Redesigning a nanobody against a Streptomyces Mrr domain protein

The target was a restriction endonuclease type IV Mrr domain-containing protein from Streptomyces.

Target sequence: MYASVDDVITALGRGGFDCKVTLRNENKFGSDATCEVQHRQTTVYNKISVLSTSRFSRDEVGDSIATGRRAYGQTFVAAGNWFIWVSPSVYAHDMAAALPGSVVLEPLPLKEK

Starting nanobody, numbered sequentially rather than by an antibody scheme: QVQLVESGGGLVQPGRSLRLSCAASGYTLGGNPVAWYRQAPGKQRELVASIFLYDITRYADSVKGRFTISRDNGKNTVYLQMNSLKPEDTAVYYCNVFILGYWGQGTQVTVSS

The two are predicted to dock like this:
């Protein structure tokens, strides 16, 4: 469980990923940041979202992640109240290795029953 | 408070074009994920197009090659250009911001011969 996007960025740094922030947002729903890691001679994009536990239930956090996987076709690294969009998605497991307790969640099809 | 307002809908003949706009207040759309959905009477809401970070886009198969999603960061607006419209495209069109699940009131598109 992390309190802010800075906790996630710090954890990535401890794992060897210097994620340079390019955009930040904070509001009553939580915080997010976009940051970029130079990894294997390419840029790995991370959009980190930390949702307020006082505003969102566990189910609502899960619903937001599912929307990102389906509507945007993107891979996420997730745990607790936070998740990260990782692109290119081949590097999602590398980012997850730096983030204890996280799982990699692959895209869902656009059409679901 | 986040509000999304869709505009640009109308009644058009098949083969014609429309451009929908999604304007936001209380949220910066530039650099953040936005999607267009549509819902026809008696049907479930379906994804039409999405735009993610770095202009990564996704389209439903039924609209590929005809619809284009884009954004204008200077106007805090996301667009859906709809070309070669078909009667099957008749629906209320909604824009949606990824993380927070906010929806606008929608804009009606009617394509009739």
């Amino acid at each position: 469980m992390y309190a802010s996007v800075d906790d996630v960025i710090t954890a990535l740094g401890r794992g060897g990923f210097d994620c340079k922030v390019t955009l930040r947002n904070e509001n009553k729903f939580g915080s997010d940041a976009t940051c970029e890691v130079q990894h294997r001679q390419t840029t790995v994009y991370n959009k980190i979202s930390v949702l307020s536990t006082s505003r969102f239930s566990r189910d609502e956090v899960g619903d937001s992640i599912a929307t990102g996987r389906r509507a945007y076709g993107q891979t996420f690294v997730a745990a607790g109240n936070w998740f990260i969009w990782v692109s290119p998605s081949v590097y999602a497991h590398d980012m997850a290795a730096a983030l204890p307790g996280s799982v990699v969640l692959e895209p869902l099809p656009l059409k679901e029953k | 408070q986040v509000q999304l307002v869709e505009s640009g809908g109308g009644l058009v003949q098949p083969g014609r074009s429309l451009r929908l706009s999604c304007a936001a207040s209380g949220y910066t759309l530039g650099g953040n994920p936005v999607a267009w959905y549509r819902q026809a009477p008696g049907k479930q809401r379906e994804l039409v197009a999405s735009i993610f970070l770095y202009d990564i886009t996704r389209y439903a198969d039924s609209v590929k090659g005809r619809f284009t999603i884009s954004r204008d960061n200077g106007k805090n607006t996301v667009y859906l250009q709809m070309n070669s419209l078909k009667p099957e495209d008749t629906a209320v069109y909604y824009c949606n911001v990824f993380i927070l699940g906010y929806w606008g009131q929608g804009t009606q598109v009617t394509v009739s011969s």

Every structure and outcome here came from computation, so "better" and "worse" describe predictions, not measured affinities.

Round 1. In the S50->V variant, mutated in CDR2 of the starting design, the predicted interaction with the target was greatly weakened. The serine had hydrogen-bonded to the backbone of target A71 and rested against target Y72. With valine, no reliable binding pose emerged. Valine has no hydroxyl and is bulkier, so it probably could neither replace the bond nor fit the space. The starting design remained the template.

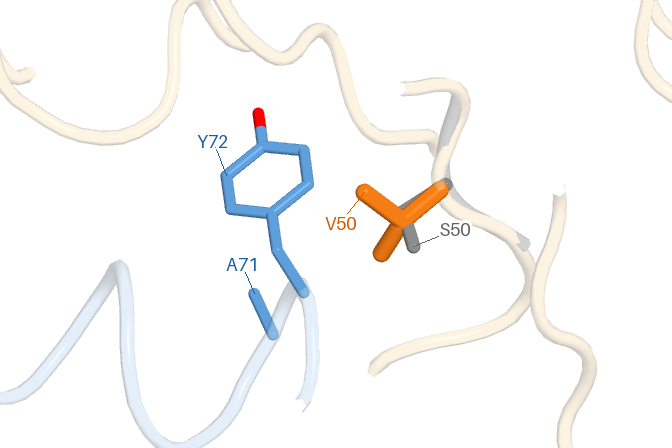
S50->V overlaid on the earlier design's pose near target A71 and Y72, with the old side chain gray, the new one orange and target residues blue. Each close-up shows one of several predicted models, with close polar atoms joined by dashes; the text counts only contacts that most of the models share.

Round 2. When I99->L was introduced into CDR3, predicted binding improved. Isoleucine had touched target F83, and leucine kept that contact while also reaching target S64, although binder F98 lost touch with target F76. Leucine is just as hydrophobic but branches farther from the backbone, which may have suited this surface better. The variant became the template.

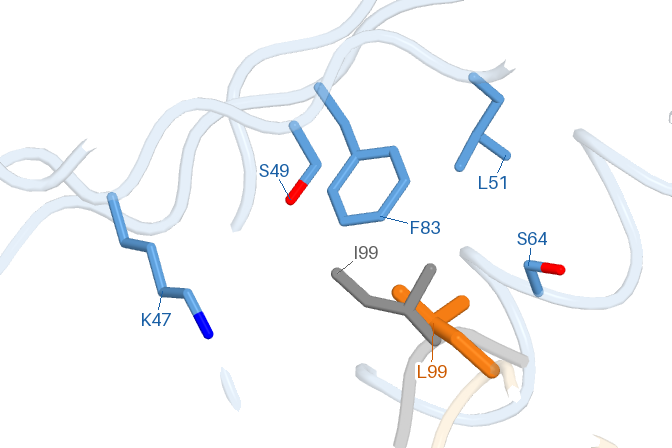
I99->L with nearby target residues, including S64 and F83.

Round 3. Taken alone, F98->Y in CDR3 was predicted to bind more tightly than the template. The phenylalanine had lain against target S64, T67, G68 and Y72. Tyrosine kept these contacts, regained target F76 and hydrogen-bonded to the backbone of target S64, so the hydroxyl seems to have added an anchor without disturbing the ring. Binder L99 also gained contact with target N27 and a backbone-to-backbone hydrogen bond with target K28. Binder N32 bonded to target N25, while binder L100 left target F29. The mutation was carried forward.

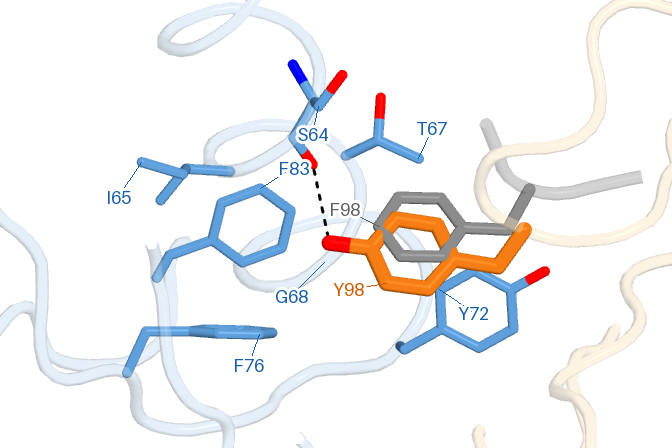
F98->Y among target residues including S64, T67, G68, Y72 and F76.

Round 4. With P33->V and V34->K in CDR1 and S50->D in CDR2, the modelled interaction was much weaker. All three original residues had been in touch with target Y72, though V34 only lightly, and the variant could not be placed on the target with confidence. Aspartate would be a poor partner for a backbone carbonyl, which may have cost the bond to target A71, but no single mutation could be blamed. The template was unchanged.

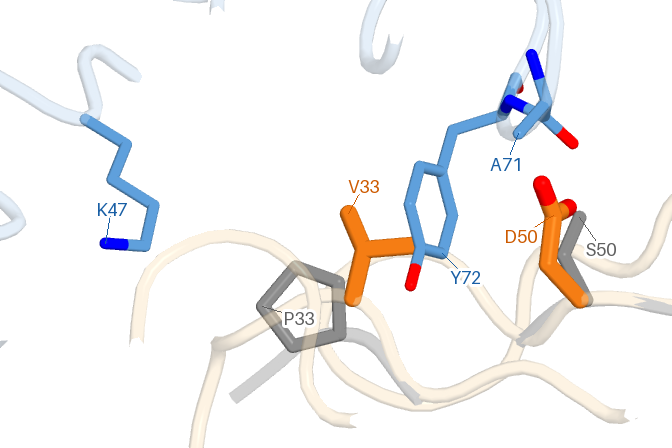
S50->D and P33->V overlaid on the earlier design's pose beside target K47, A71 and Y72.

Round 5. Introducing Y54->N into CDR2 sharply weakened predicted binding. The tyrosine had hydrogen-bonded to target E36 and leaned on target Y45 and W85. The shorter asparagine only grazed target W85 and S87. In this template, it apparently sat too far away to make up for the lost ring and bond, and tyrosine stayed.

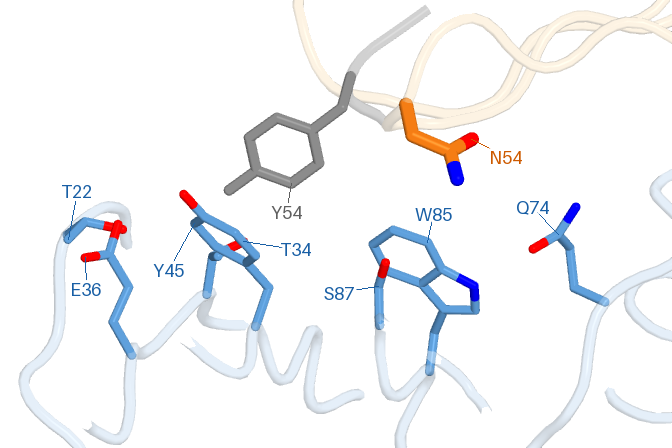
Y54->N near target residues including E36, Y45, W85 and S87.

Round 6. A variant combining I51->V and Y54->M in CDR2 with N96->I in CDR3 was expected to bind far less tightly than the template. Binder positions 51 and 96 had only brushed target Y72, while methionine held none of tyrosine's contacts. The pose shifted, bringing binder Y27 against target N25 and D32 but breaking hydrogen bonds from binder N32, A35 and Y98. Losing Y54 was a plausible cause, though it was not isolated, and none of the mutations was kept.

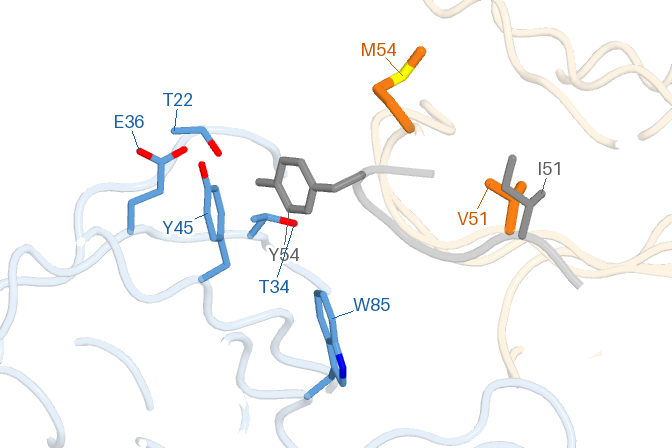
Y54->M and I51->V, with target residues including E36, Y45 and W85.

Round 7. In the F52->T variant, another CDR2 change, the computed interaction was weakened. Phenylalanine had touched target Y72, Q74 and W85, but threonine did not reach the tryptophan. Binder Y54 lost W85 as well, although binder P33 picked up target W85 and K47. Removing the ring probably left this aromatic patch poorly covered. The template stood.

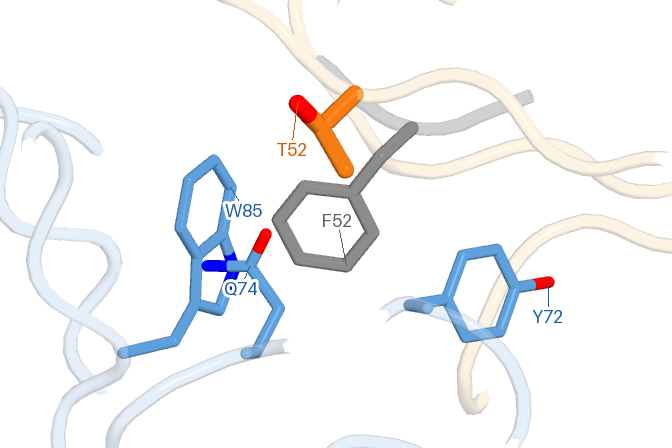
F52->T beside target Y72, Q74 and W85.

Round 8. When Y54->R was introduced, predicted binding fell steeply. Arginine might in principle have paired with target E36, but it made no lasting contact with the target. Binder F52 also came away from target Y72, and binder L53 from target W85, despite new contacts from binder P33. A long, flexible, charged side chain seemed a poor substitute here, and it was discarded.

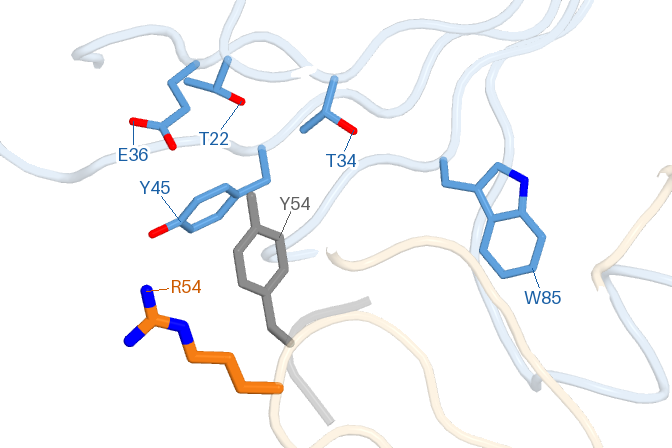
Y54->R near target residues including E36, Y45 and W85.

Round 9. On its own, G30->R in CDR1 was predicted to bind far less tightly than the template. Glycine had made no stable contact, and arginine merely skimmed target L23. Binder Y27 gained contacts with target N25 and D32, but binder Y98 lost target T67 and its bond to target S64. The local contacts did not explain so large a drop, though the loop may have needed glycine's backbone freedom. Glycine stayed.

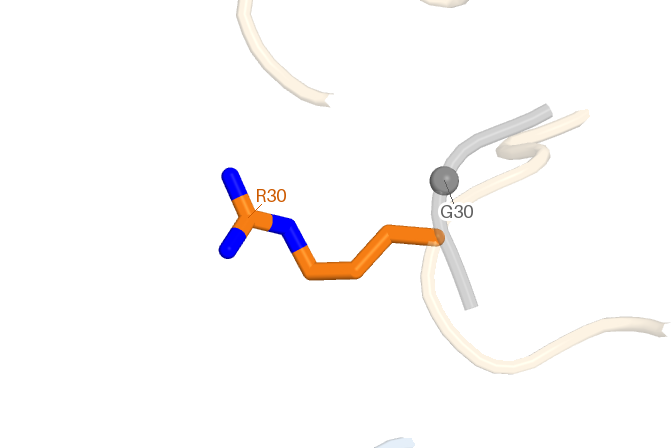
G30->R, with no target residue close enough to be drawn.

Round 10. In the P33->F variant, the predicted interaction was greatly weakened. This CDR1 proline had sat against target Y72, and with phenylalanine the model found no dependable pose. One possibility was that the new ring lacked room in this template, where binder F52 already lay against the same tyrosine. The mutation was not adopted.

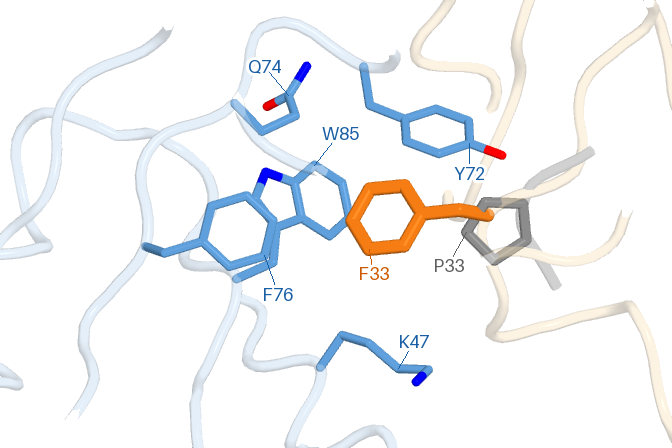
P33->F with target residues including K47, Y72 and W85.

Round 11. When Y27->R, P33->F and F52->T were introduced together, predicted binding improved. Binder F33 now lay against both target Y72 and W85, while binder T52 retained only target Q74. Position 27 in CDR1 stayed peripheral, with arginine lightly touching target E26. The backbone of binder G31 bonded to target K47 and binder L100 reached target N27, but binder N32 lost its bond to target N25. Since P33->F and F52->T had each hurt alone, a reasonable inference was that shrinking position 52 made room for a ring at 33. Y27->R was never tested separately, so its share was unknown. All three entered the template.

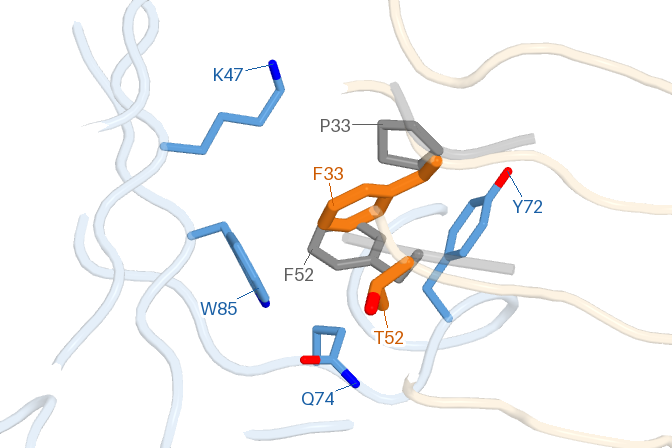
P33->F and F52->T beside target K47, Y72, Q74 and W85.

Round 12. Taken alone, N32->I in CDR1 was expected to bind much less tightly than the new template. Asparagine had only brushed target N25, and isoleucine made no persistent contact. The visible damage was in CDR3, where binder L99 lost target N27 and its backbone bond with target K28. Asparagine may have helped position the loops, a role its slight direct contact would not reveal. It was retained.

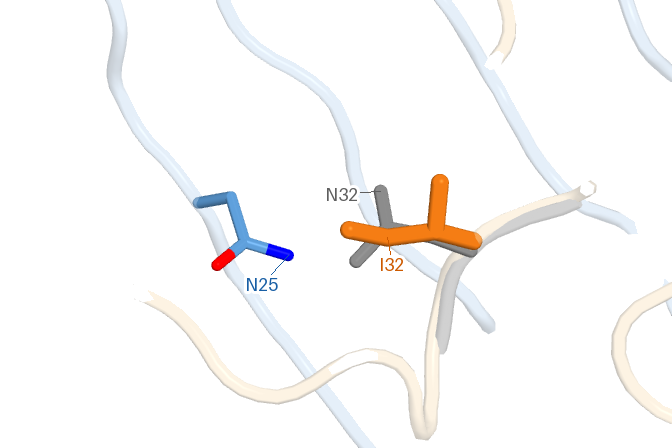
N32->I near target N25.

Round 13. In the Y54->N variant of the current template, the predicted interaction was strengthened. By now the tyrosine touched target Y45 and W85 but no longer bonded to target E36. Asparagine preserved the remaining contacts and added a hydrogen bond to target S87. The same mutation had done badly in round 5, so the round 11 changes had probably altered how CDR2 sat, leaving less to lose and bringing the short amide within reach. This variant became the template.

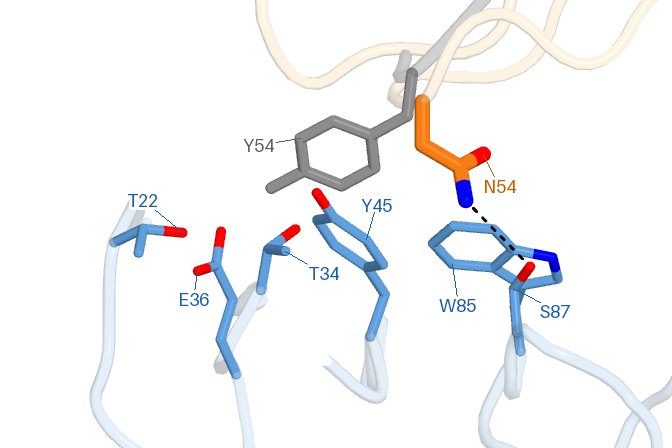
Y54->N with target residues including Y45, W85 and S87.

Round 14. Introducing I51->Y and N54->H in CDR2 together with L99->Y in CDR3 severely weakened predicted binding. Binder I51 had been marginal to the interface, but N54 had bonded to target S87, and L99 had nestled against target N27, F29 and F83. No trustworthy pose was found. Each replacement was larger, so crowding was plausible, but their effects could not be separated. The template was kept.

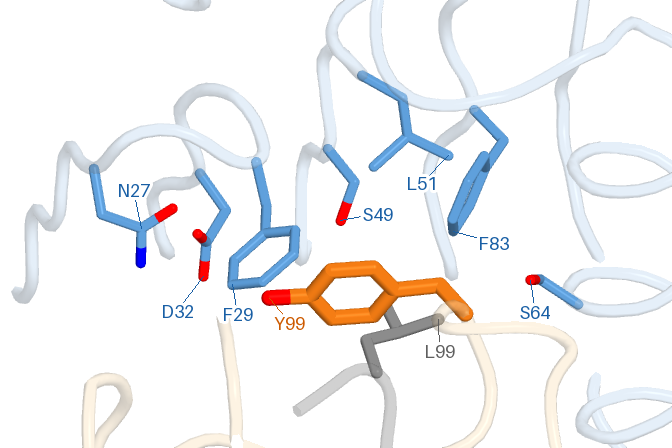
L99->Y among target residues including N27, F29, S64 and F83.

Round 15. By itself, L99->I was predicted to bind less tightly than the template. Isoleucine kept target F83 but gave up target N27, F29 and the backbone bond with target K28. Binder R27 also lost a hydrogen bond to the backbone of target E26. This reversal agreed with round 2, suggesting that shape mattered here as well as hydrophobicity. Leucine stayed.

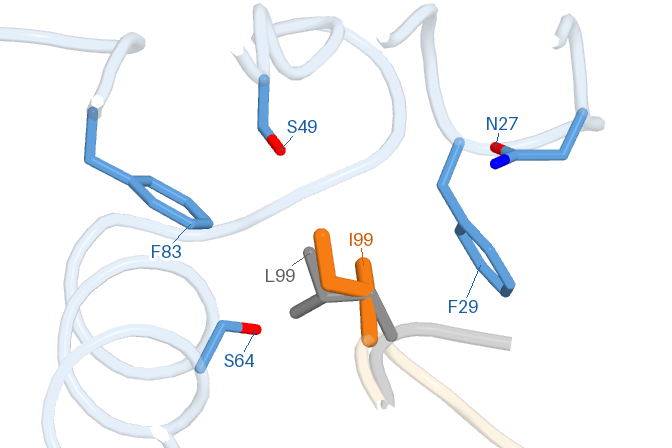
L99->I near target residues including N27, F29 and F83.

Round 16. In the N54->H variant, the modelled interaction was weakened. Histidine still touched target Y45 and W85, but the hydrogen bond to target S87 disappeared. Its ring presumably could not place a polar atom where the amide had. Asparagine was retained.

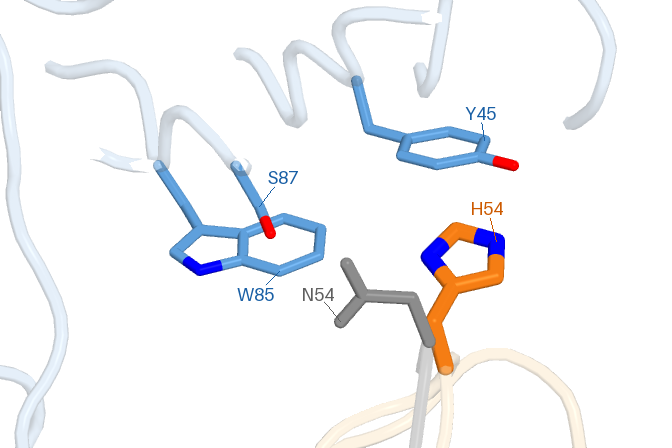
N54->H beside target Y45, W85 and S87.

The best design overall came from round 13 and carried Y27->R, P33->F, F52->T, Y54->N, F98->Y and I99->L. It was predicted to bind far better than the start, with a confidently modelled interface.

Final sequence: QVQLVESGGGLVQPGRSLRLSCAASGRTLGGNFVAWYRQAPGKQRELVASITLNDITRYADSVKGRFTISRDNGKNTVYLQMNSLKPEDTAVYYCNVYLLGYWGQGTQVTVSS

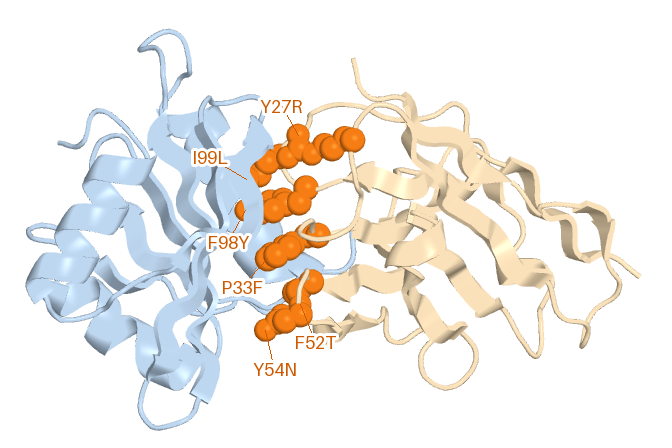
The final complex, with the target pale blue, the binder pale orange and side chains that differ from the start shown as orange spheres.

The predictions favored a binder that surrounded target Y72 and bonded to the backbone nearby. Binder A35 bonded to Y72, and the small, polar binder S50 to target A71. Binder R58 bonded to the backbones of target R70 and L108, while framework L47 covered target A71 and L110. Of these, only S50 was ever varied.

In CDR3, the models preferred tyrosine at 98, with its ring along the target's S64 to Y72 helix and a bond to the S64 backbone. Leucine at 99 fitted against target N27, F29 and F83. Around target W85, they favored phenylalanine at binder 33 paired with a small threonine at 52, in a design that also carried R27. Only in that setting did asparagine at binder 54 beat tyrosine, reaching target S87.

The predictions argued against replacing binder S50, G30 or N32 with the bulkier residues tried, and against rings at both 33 and 52. They also disfavored isoleucine at 99 and arginine or histidine at 54. Mutations near target W85 were best judged together, since their predicted effects depended on their neighbors.